# Mutating a nanobody against a Bacteroidota aldehyde-activating protein

A phenylalanine sat on a strand of the target, an aldehyde-activating protein from Bacteroidota, offering a nonpolar surface in a site rich in glutamates. The binder modelled against this site was a 117-residue nanobody. No experiment stands behind these structures or binding outcomes; all are computed predictions.

Target sequence: MNLEKCKCQNLPIDYSNFDSENFVGIDKTNGRFGEVTIRHCKNCNSFWIRYFVEYESFSESGRWFTGIIKENDIKEITPENSVEYIRSLDWYFYGGSYFRTTGKKGHGRVRVDL

Starting nanobody: EVQLVESGGGLVQPGGSLRLSCVGSGRNFSRYSIGWYRQAPGQEPEFLARIFTGDYTKYADSVKGRFTISRDLAKSTVYLQMDYLKPEDTAVYYCNARNPFTGKEAWGQGTQVTVSS

The two are predicted to dock like this:
């Protein structure tokens, strides 16, 4: 059996596992103003992309998506390609008031639009 | 984490102007996005404006052209300049800070704005 995965992959996400933050930018695609950040896990040295969006005119519209960035991809990530990047991962975590969860594993389509 | 204090509310006549301040305490205020909301009695809270990390701004359609959000990082302060005020702008105004890295939010206590003759 494989070694146990890092605790940074436990849900709900414990942000104390992370020791650096990089603000990538704002994804304006379709007018959604997604906030894109990258975090570093101090335990396993993985880097995690995070995409957050909410629609201010709707309550419970907030949603976030986060997944492990594959080695050598960090410099390729832009606000505009981040949704497609997350969609391409084998899996990602998602949550927020829109999904009524503090964290769940998903894959495929990243539900960022209305 | 971060604590927010709003100020600058008060009584103003229709057509007047008012500048609200949201002063943040705590490290790394510059990395937060800061939004302004308001709530009138019996109404749902209403988004007004947000300034993101890197000074990107977003406005609700209802206040575009009348309200301006800005930030002074040296003073750890975000401002909401409100021009051409109308009686329907009467509400308690709140600032909100969101950490874009964790999603955690903080709210101020609110400041009353009353627009009346």
């Amino acid at each position: 059996m494989n070694l146990e995965k890092c605790k940074c992959q436990n849900l709900p996400i414990d942000y104390s596992n992370f020791d650096s933050e990089n603000f990538v930018g704002i994804d304006k695609t379709n007018g959604r103003f997604g906030e894109v950040t990258i975090r570093h896990c101090k335990n396993c040295n993985s880097f995690w992309i995070r995409y957050f969006v909410e629609y201010e005119s709707f309550s419970e519209s907030g949603r976030w998506f986060t997944g492990i960035i594959k080695e050598n991809d960090i410099k390729e990530i832009t606000p505009e390609n981040s949704v497609e990047y997350i969609r391409s991962l084998d899996w990602y975590f998602y949550g927020g008031s829109y999904f009524r969860t503090t964290g769940k594993k998903g894959h495929g389509r990243v539900r960022v639009d209305l | 984490e971060v604590q927010l204090v709003e100020s600058g509310g008060g009584l103003v006549q229709p057509g007047g102007s008012l500048r609200l301040s949201c002063v943040g305490s705590g490290r790394n205020f510059s990395r937060y996005s800061i939004g302004w909301y308001r709530q009138a009695p019996g109404q749902e809270p209403e988004f007004l404006a947000r300034i993101f990390t890197g000074d990107y701004t977003k406005y609700a359609d209802s206040v575009k052209g009348r309200f301006t959000i800005s930030r002074d990082l040296a003073k750890s302060t975000v401002y909401l300049q409100m021009d051409y005020l109308k009686p329907e702008d009467t509400a308690v105004y709140y600032c909100n800070a969101r950490n874009p890295f964790t999603g955690k939010e903080a709210w101020g206590q609110g400041t009353q704005v009353t627009v009346s003759s």

Numbering runs sequentially along each chain, without an antibody scheme. The phenylalanine, target F23, initially met binder T53 in the second binding loop (CDR2) and binder P100 and F101 in CDR3. Binder R98 formed salt bridges with target E35 and E54. Each variant was built on and compared with the current lead, the best design up to that point.

## Variant 1: K58->F

Binder K58, in CDR2, rested against target F33. Upon K58->F, the complex was predicted to form much less readily. The variant could not be placed reliably on the target. A ring might seem a natural partner for F33, but target E54 and E56 lay nearby, so the lost positive charge may have mattered more.

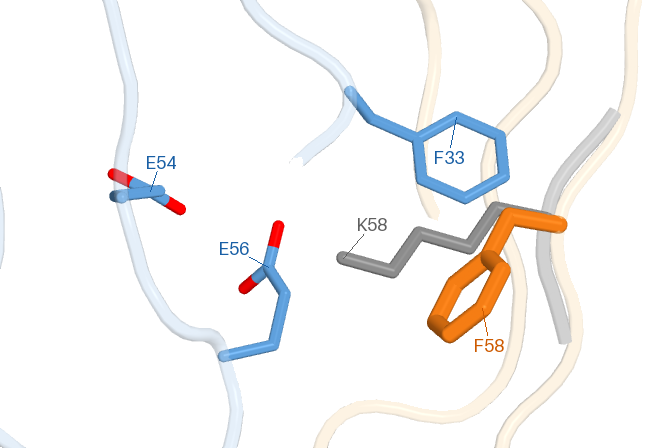
K58->F overlaid on the earlier design's pose near target F33, E54 and E56, with the old side chain gray, the new one orange and target residues blue. Dashes in these pictures mark polar contacts in a single prediction; the text counts only contacts that most of the models share.

## Variant 2: F101->Y and G103->F

In CDR3, binder F101 contacted target E21, N22, F23, T37 and R39, with a backbone hydrogen bond to R39, while binder G103 grazed target R50. With F101->Y and G103->F, predicted binding went down sharply. No dependable binding geometry emerged. Either the added hydroxyl or the ring replacing glycine could have crowded the loop.

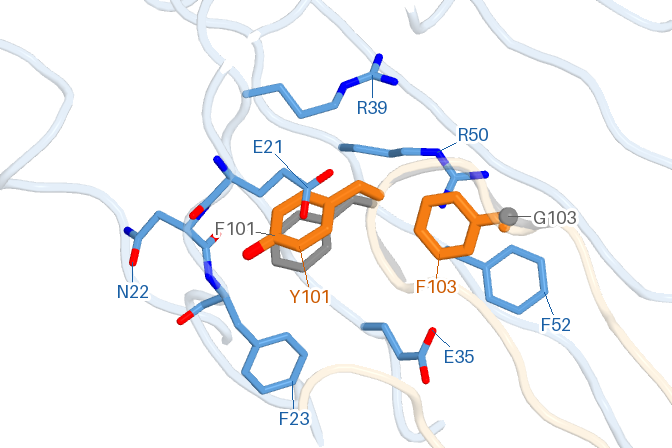
F101->Y and G103->F overlaid on the earlier pose, with target E21, N22, F23, E35, R39, R50 and F52.

## Variant 3: K58->R and K104->E

Binder K58 lay against target F33, whereas K104 in CDR3 had no lasting partner on the target. When K58->R and K104->E were put into the binder, predicted affinity fell. R58 kept the F33 contact and E104 made none, but binder S33 lost its hydrogen bond to target E35. The bulkier arginine or the charge reversal near an acidic site might have been responsible.

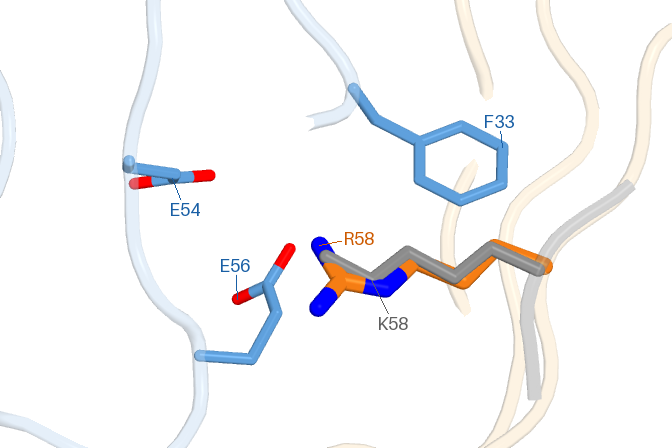
K58->R beside target F33, E54 and E56.

## Variant 4: F101->R

The ring of binder F101 lay among target E21, N22, F23, T37 and R39. Introduced alone, F101->R gave a severely compromised predicted affinity. The model settled on no trustworthy arrangement. Although arginine could in principle pair with target E21, it probably replaced the ring's nonpolar packing poorly.

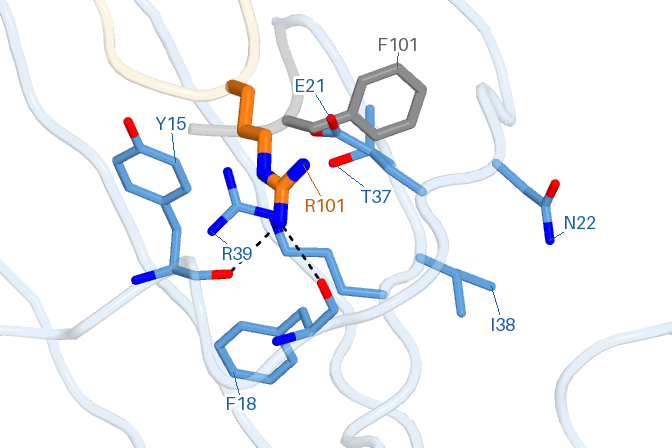
F101->R among target Y15, F18, E21, N22, T37, I38 and R39.

## Variant 5: T57->A

Binder T57, in CDR2, only brushed target F33. T57->A was predicted to make a much worse binder. Alanine still brushed F33, and binder Y56 gained contact with target F23, but binder P100 lost its packing against target F23 and T37 and its backbone hydrogen bond to T37. The branched threonine may have supported the shape of CDR2 and thus the seating of the nanobody.

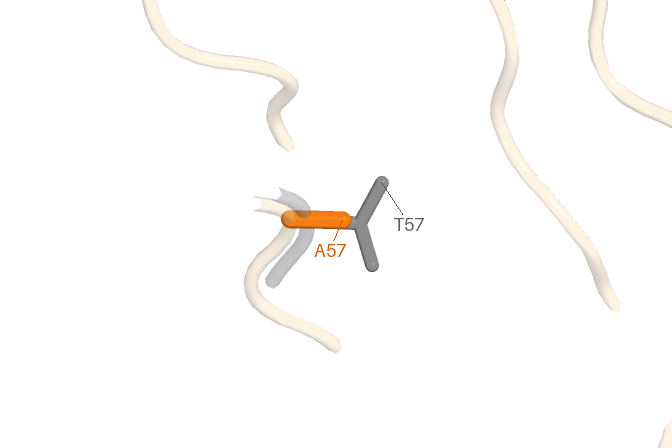
T57->A, with no target residue close enough to be drawn.

## Variant 6: I34->V

Binder I34, in CDR1, made no persistent contact with the target. With I34->V, predicted binding improved relative to the current lead, and the mutation was carried forward. Valine did not engage the target either, and binder P100 lost its packing and backbone hydrogen bond with target T37. The contacts did not explain the gain. They did suggest that losing T37 contact was not enough to account for variant 5.

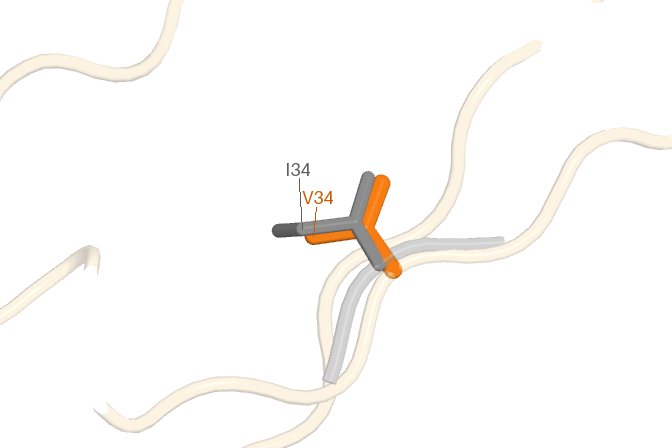
I34->V, with no target residue near enough to show.

## Variant 7: F101->H

In the new lead, binder F101 touched target E21, N22, F23 and T37. Upon F101->H, the complex was expected to form far less readily. Its geometry was left uncertain. Histidine is aromatic but smaller and more polar than phenylalanine, so a flat ring alone was apparently insufficient.

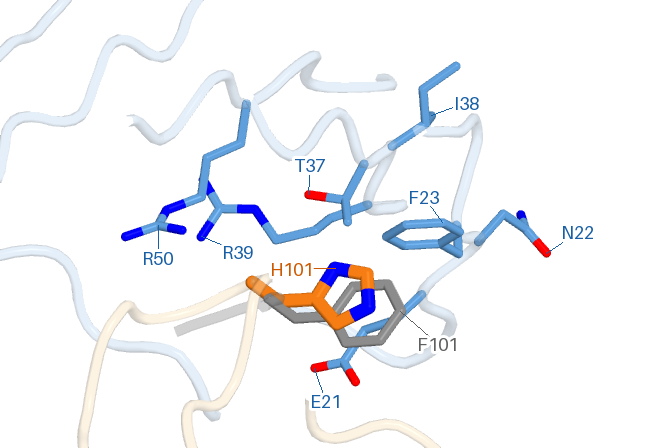
F101->H overlaid on the earlier pose, with target E21, N22, F23, T37, I38, R39 and R50.

## Variant 8: S33->K and F101->W

Binder S33, in CDR1, hydrogen-bonded to target E35, and binder F101 occupied the patch beside target F23. With S33->K and F101->W, computed binding went down steeply. No reliable complex was obtained. Both mutations added bulk at the interface, and either could have prevented a close fit, despite lysine's potential attraction to E35.

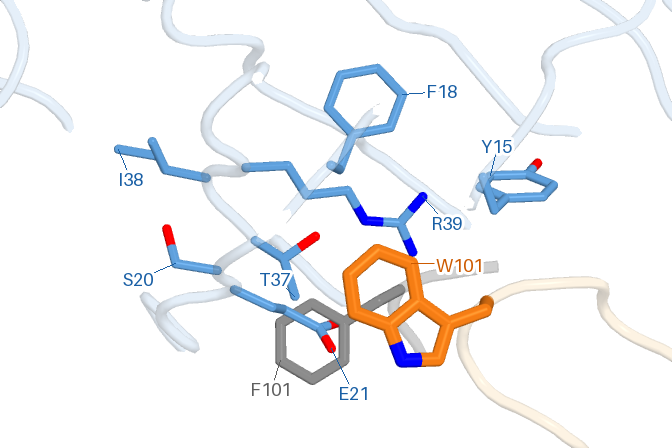
F101->W among target Y15, F18, S20, E21, T37, I38 and R39.

## Variant 9: Y56->D and F101->L

Binder Y56, in CDR2, leaned on target I26 and K28, while binder F101 met target E21, N22, F23 and T37. When Y56->D and F101->L were put in, predicted affinity fell a long way. D56 retained the tyrosine's partners and added a salt bridge to K28. L101 touched target E21 and R39, with a backbone hydrogen bond to R39, but no longer reached N22, F23 or T37. That lost packing plausibly outweighed the new charge pair.

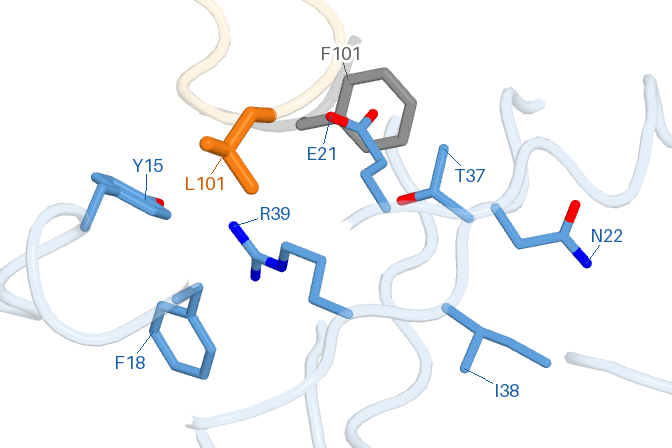
F101->L among target Y15, F18, E21, N22, T37, I38 and R39.

## Variant 10: P100->N

Binder P100 sat against target F23 and made a backbone hydrogen bond to target R50. Introduced into the binder, P100->N left predicted affinity badly compromised. The new contacts could not be assigned with confidence. Proline restricts the backbone and supplies a nonpolar surface, and the flexible, polar asparagine probably served neither role in CDR3.

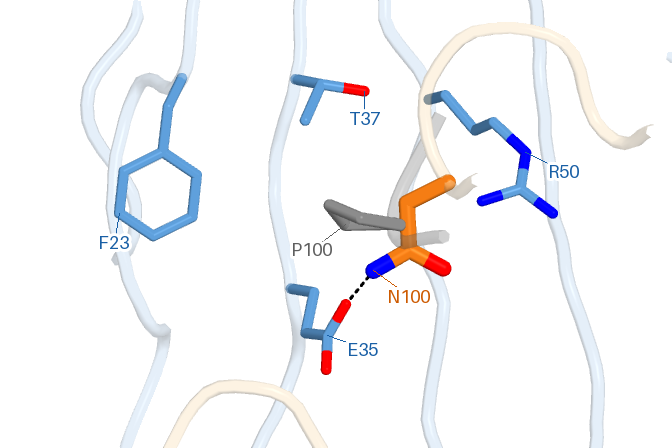
P100->N near target F23, E35, T37 and R50.

## Variant 11: F52->N and F101->Y

Binder F52, in CDR2, covered target I26, F33 and E35, and binder F101 lay against target E21, N22, F23 and T37. F52->N with F101->Y was predicted to make a far worse binder. No convincing binding mode was found. Removing the CDR2 ring probably cost packing, but tyrosine at 101 had also accompanied the loss in variant 2, so neither mutation could be singled out.

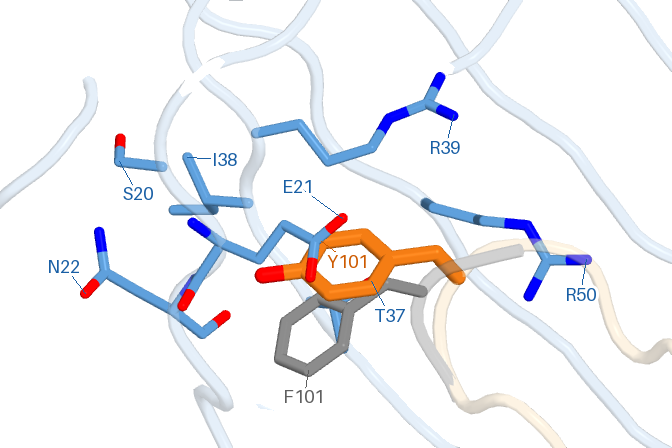
F101->Y overlaid on the earlier pose, with target S20, E21, N22, T37, I38, R39 and R50.

## Variant 12: F52->H and R98->F

Binder F52 contacted target I26, F33 and E35. Binder R98, in CDR3, paired with target E35 and E54 and lay against the target's own F52. With F52->H and R98->F, predicted binding deteriorated greatly relative to the current lead. The nanobody's placement was unresolved. Phenylalanine cannot form salt bridges and histidine is less suited to nonpolar packing, so both mutations may have contributed.

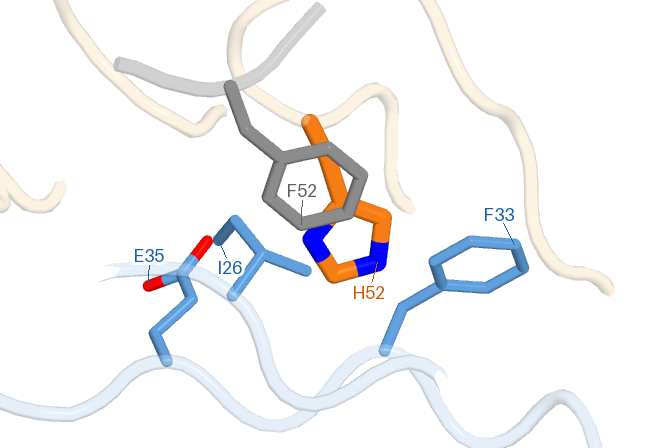
F52->H beside target I26, F33 and E35.

## Variant 13: T53->L

Binder T53, in CDR2, touched target F23. Upon T53->L, the complex was predicted to form more readily, and this variant became the current lead, retaining V34. Leucine kept the same partner. Its larger, wholly nonpolar side chain probably covered the target's ring better than threonine had.

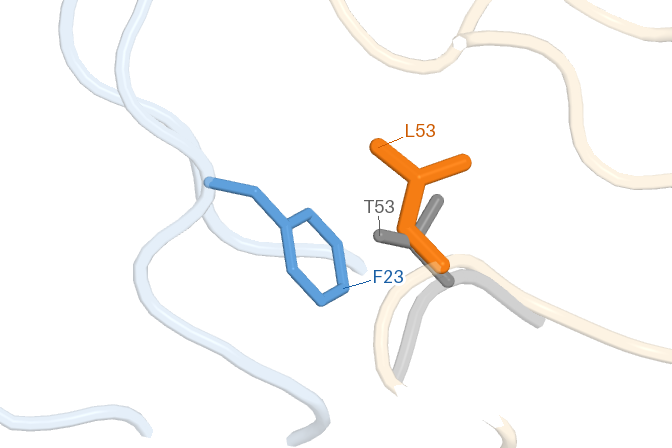
T53->L beside target F23.

## Variant 14: R31->K and T102->V

In this lead, binder R31 in CDR1 made only glancing contact with target E21, and T102 in CDR3 rested on the target's helical Y15. With R31->K and T102->V, predicted binding went down. K31 had no stable target contact, while V102 still met Y15. Lysine's shorter reach may have mattered, though the loss of threonine's hydroxyl could not be excluded.

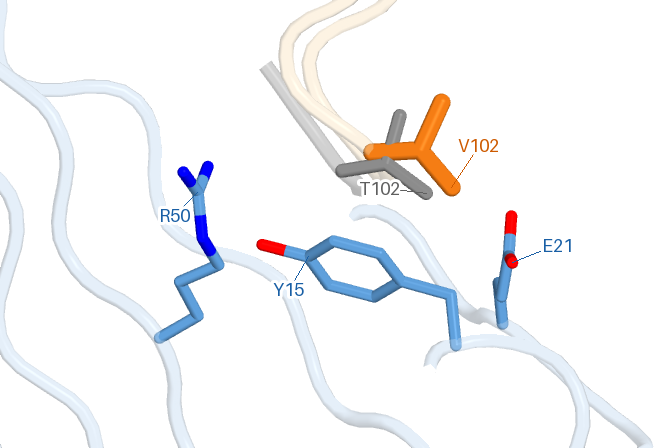
T102->V near target Y15, E21 and R50.

## Variant 15: D55->G and Y56->D

In CDR2, binder D55 had no regular target partner, and binder Y56 now lay against target F23 and I26. When D55->G and Y56->D were put into the binder, predicted affinity rose, and both were carried forward. G55 stayed clear of the target, while D56 contacted target I26 and K28 and formed a salt bridge with K28.

The charge pair was a plausible source of the gain, although glycine may also have eased the loop's turn. The same bridge had appeared in variant 9, which pointed to F101->L as the likely problem there. Y56->D was never tested alone, however, and the two backgrounds differed.

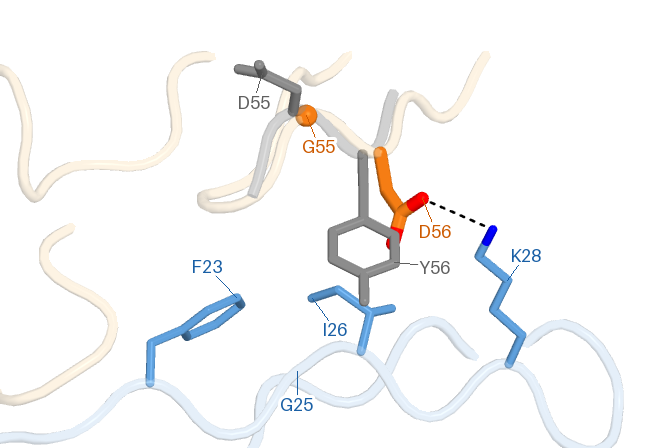
Y56->D and D55->G near target F23, G25, I26 and K28.

## Variant 16: R98->H

Binder R98 formed salt bridges with target E35 and E54 and rested against target F52. Introduced alone, R98->H gave a heavily compromised predicted affinity. Histidine kept the packing and hydrogen-bonded to E35, but the salt bridges were gone. Arginine's length and positive charge appeared necessary to span these glutamates.

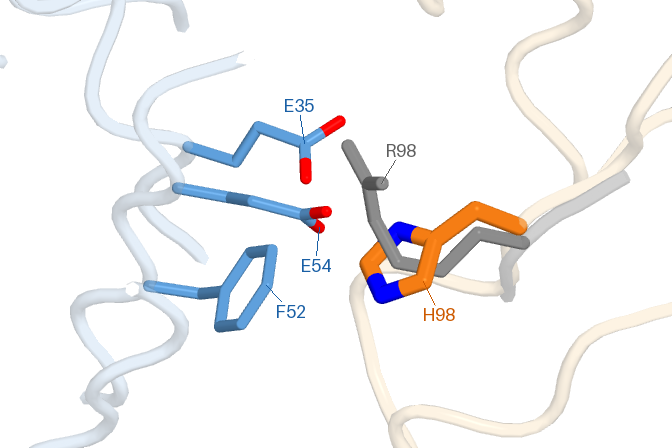
R98->H beside target E35, F52 and E54.

## The final design: I34->V, T53->L, D55->G and Y56->D

Variant 15 was the best design overall. It was predicted to bind far better than the starting nanobody, and its interface was modelled with confidence.

Final sequence: EVQLVESGGGLVQPGGSLRLSCVGSGRNFSRYSVGWYRQAPGQEPEFLARIFLGGDTKYADSVKGRFTISRDLAKSTVYLQMDYLKPEDTAVYYCNARNPFTGKEAWGQGTQVTVSS

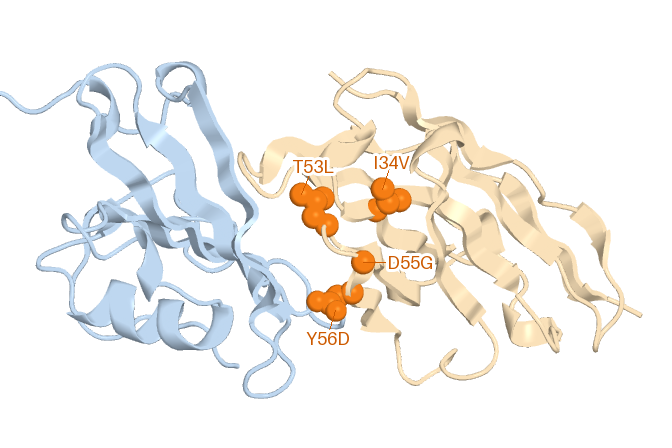
The whole final complex, with the target pale blue, the binder pale orange and side chains that differ from the start as orange spheres.

## What this target wants from a binder

The predictions favored nonpolar side chains around target F23: leucine at binder position 53, proline at 100 and phenylalanine at 101. Every variant that replaced F101 fared much worse, although only arginine and histidine were tested alone. Binder F52, over target I26 and F33, also appeared worth keeping, on the evidence of paired mutations.

Around this patch, the predictions favored complementary charges. The clearest case was binder R98 against target E35 and E54. In the final model, binder K58 paired with target E56, binder R31 with target E21, and binder D56, introduced together with G55, with target K28.

Positions with little or no target contact mattered too, with valine favored at binder position 34 and threonine at 57. The predictions argued against making the binder's contacting rings more polar, replacing the CDR3 proline, or exchanging the positive side chains at 58 and 98 for aromatic ones.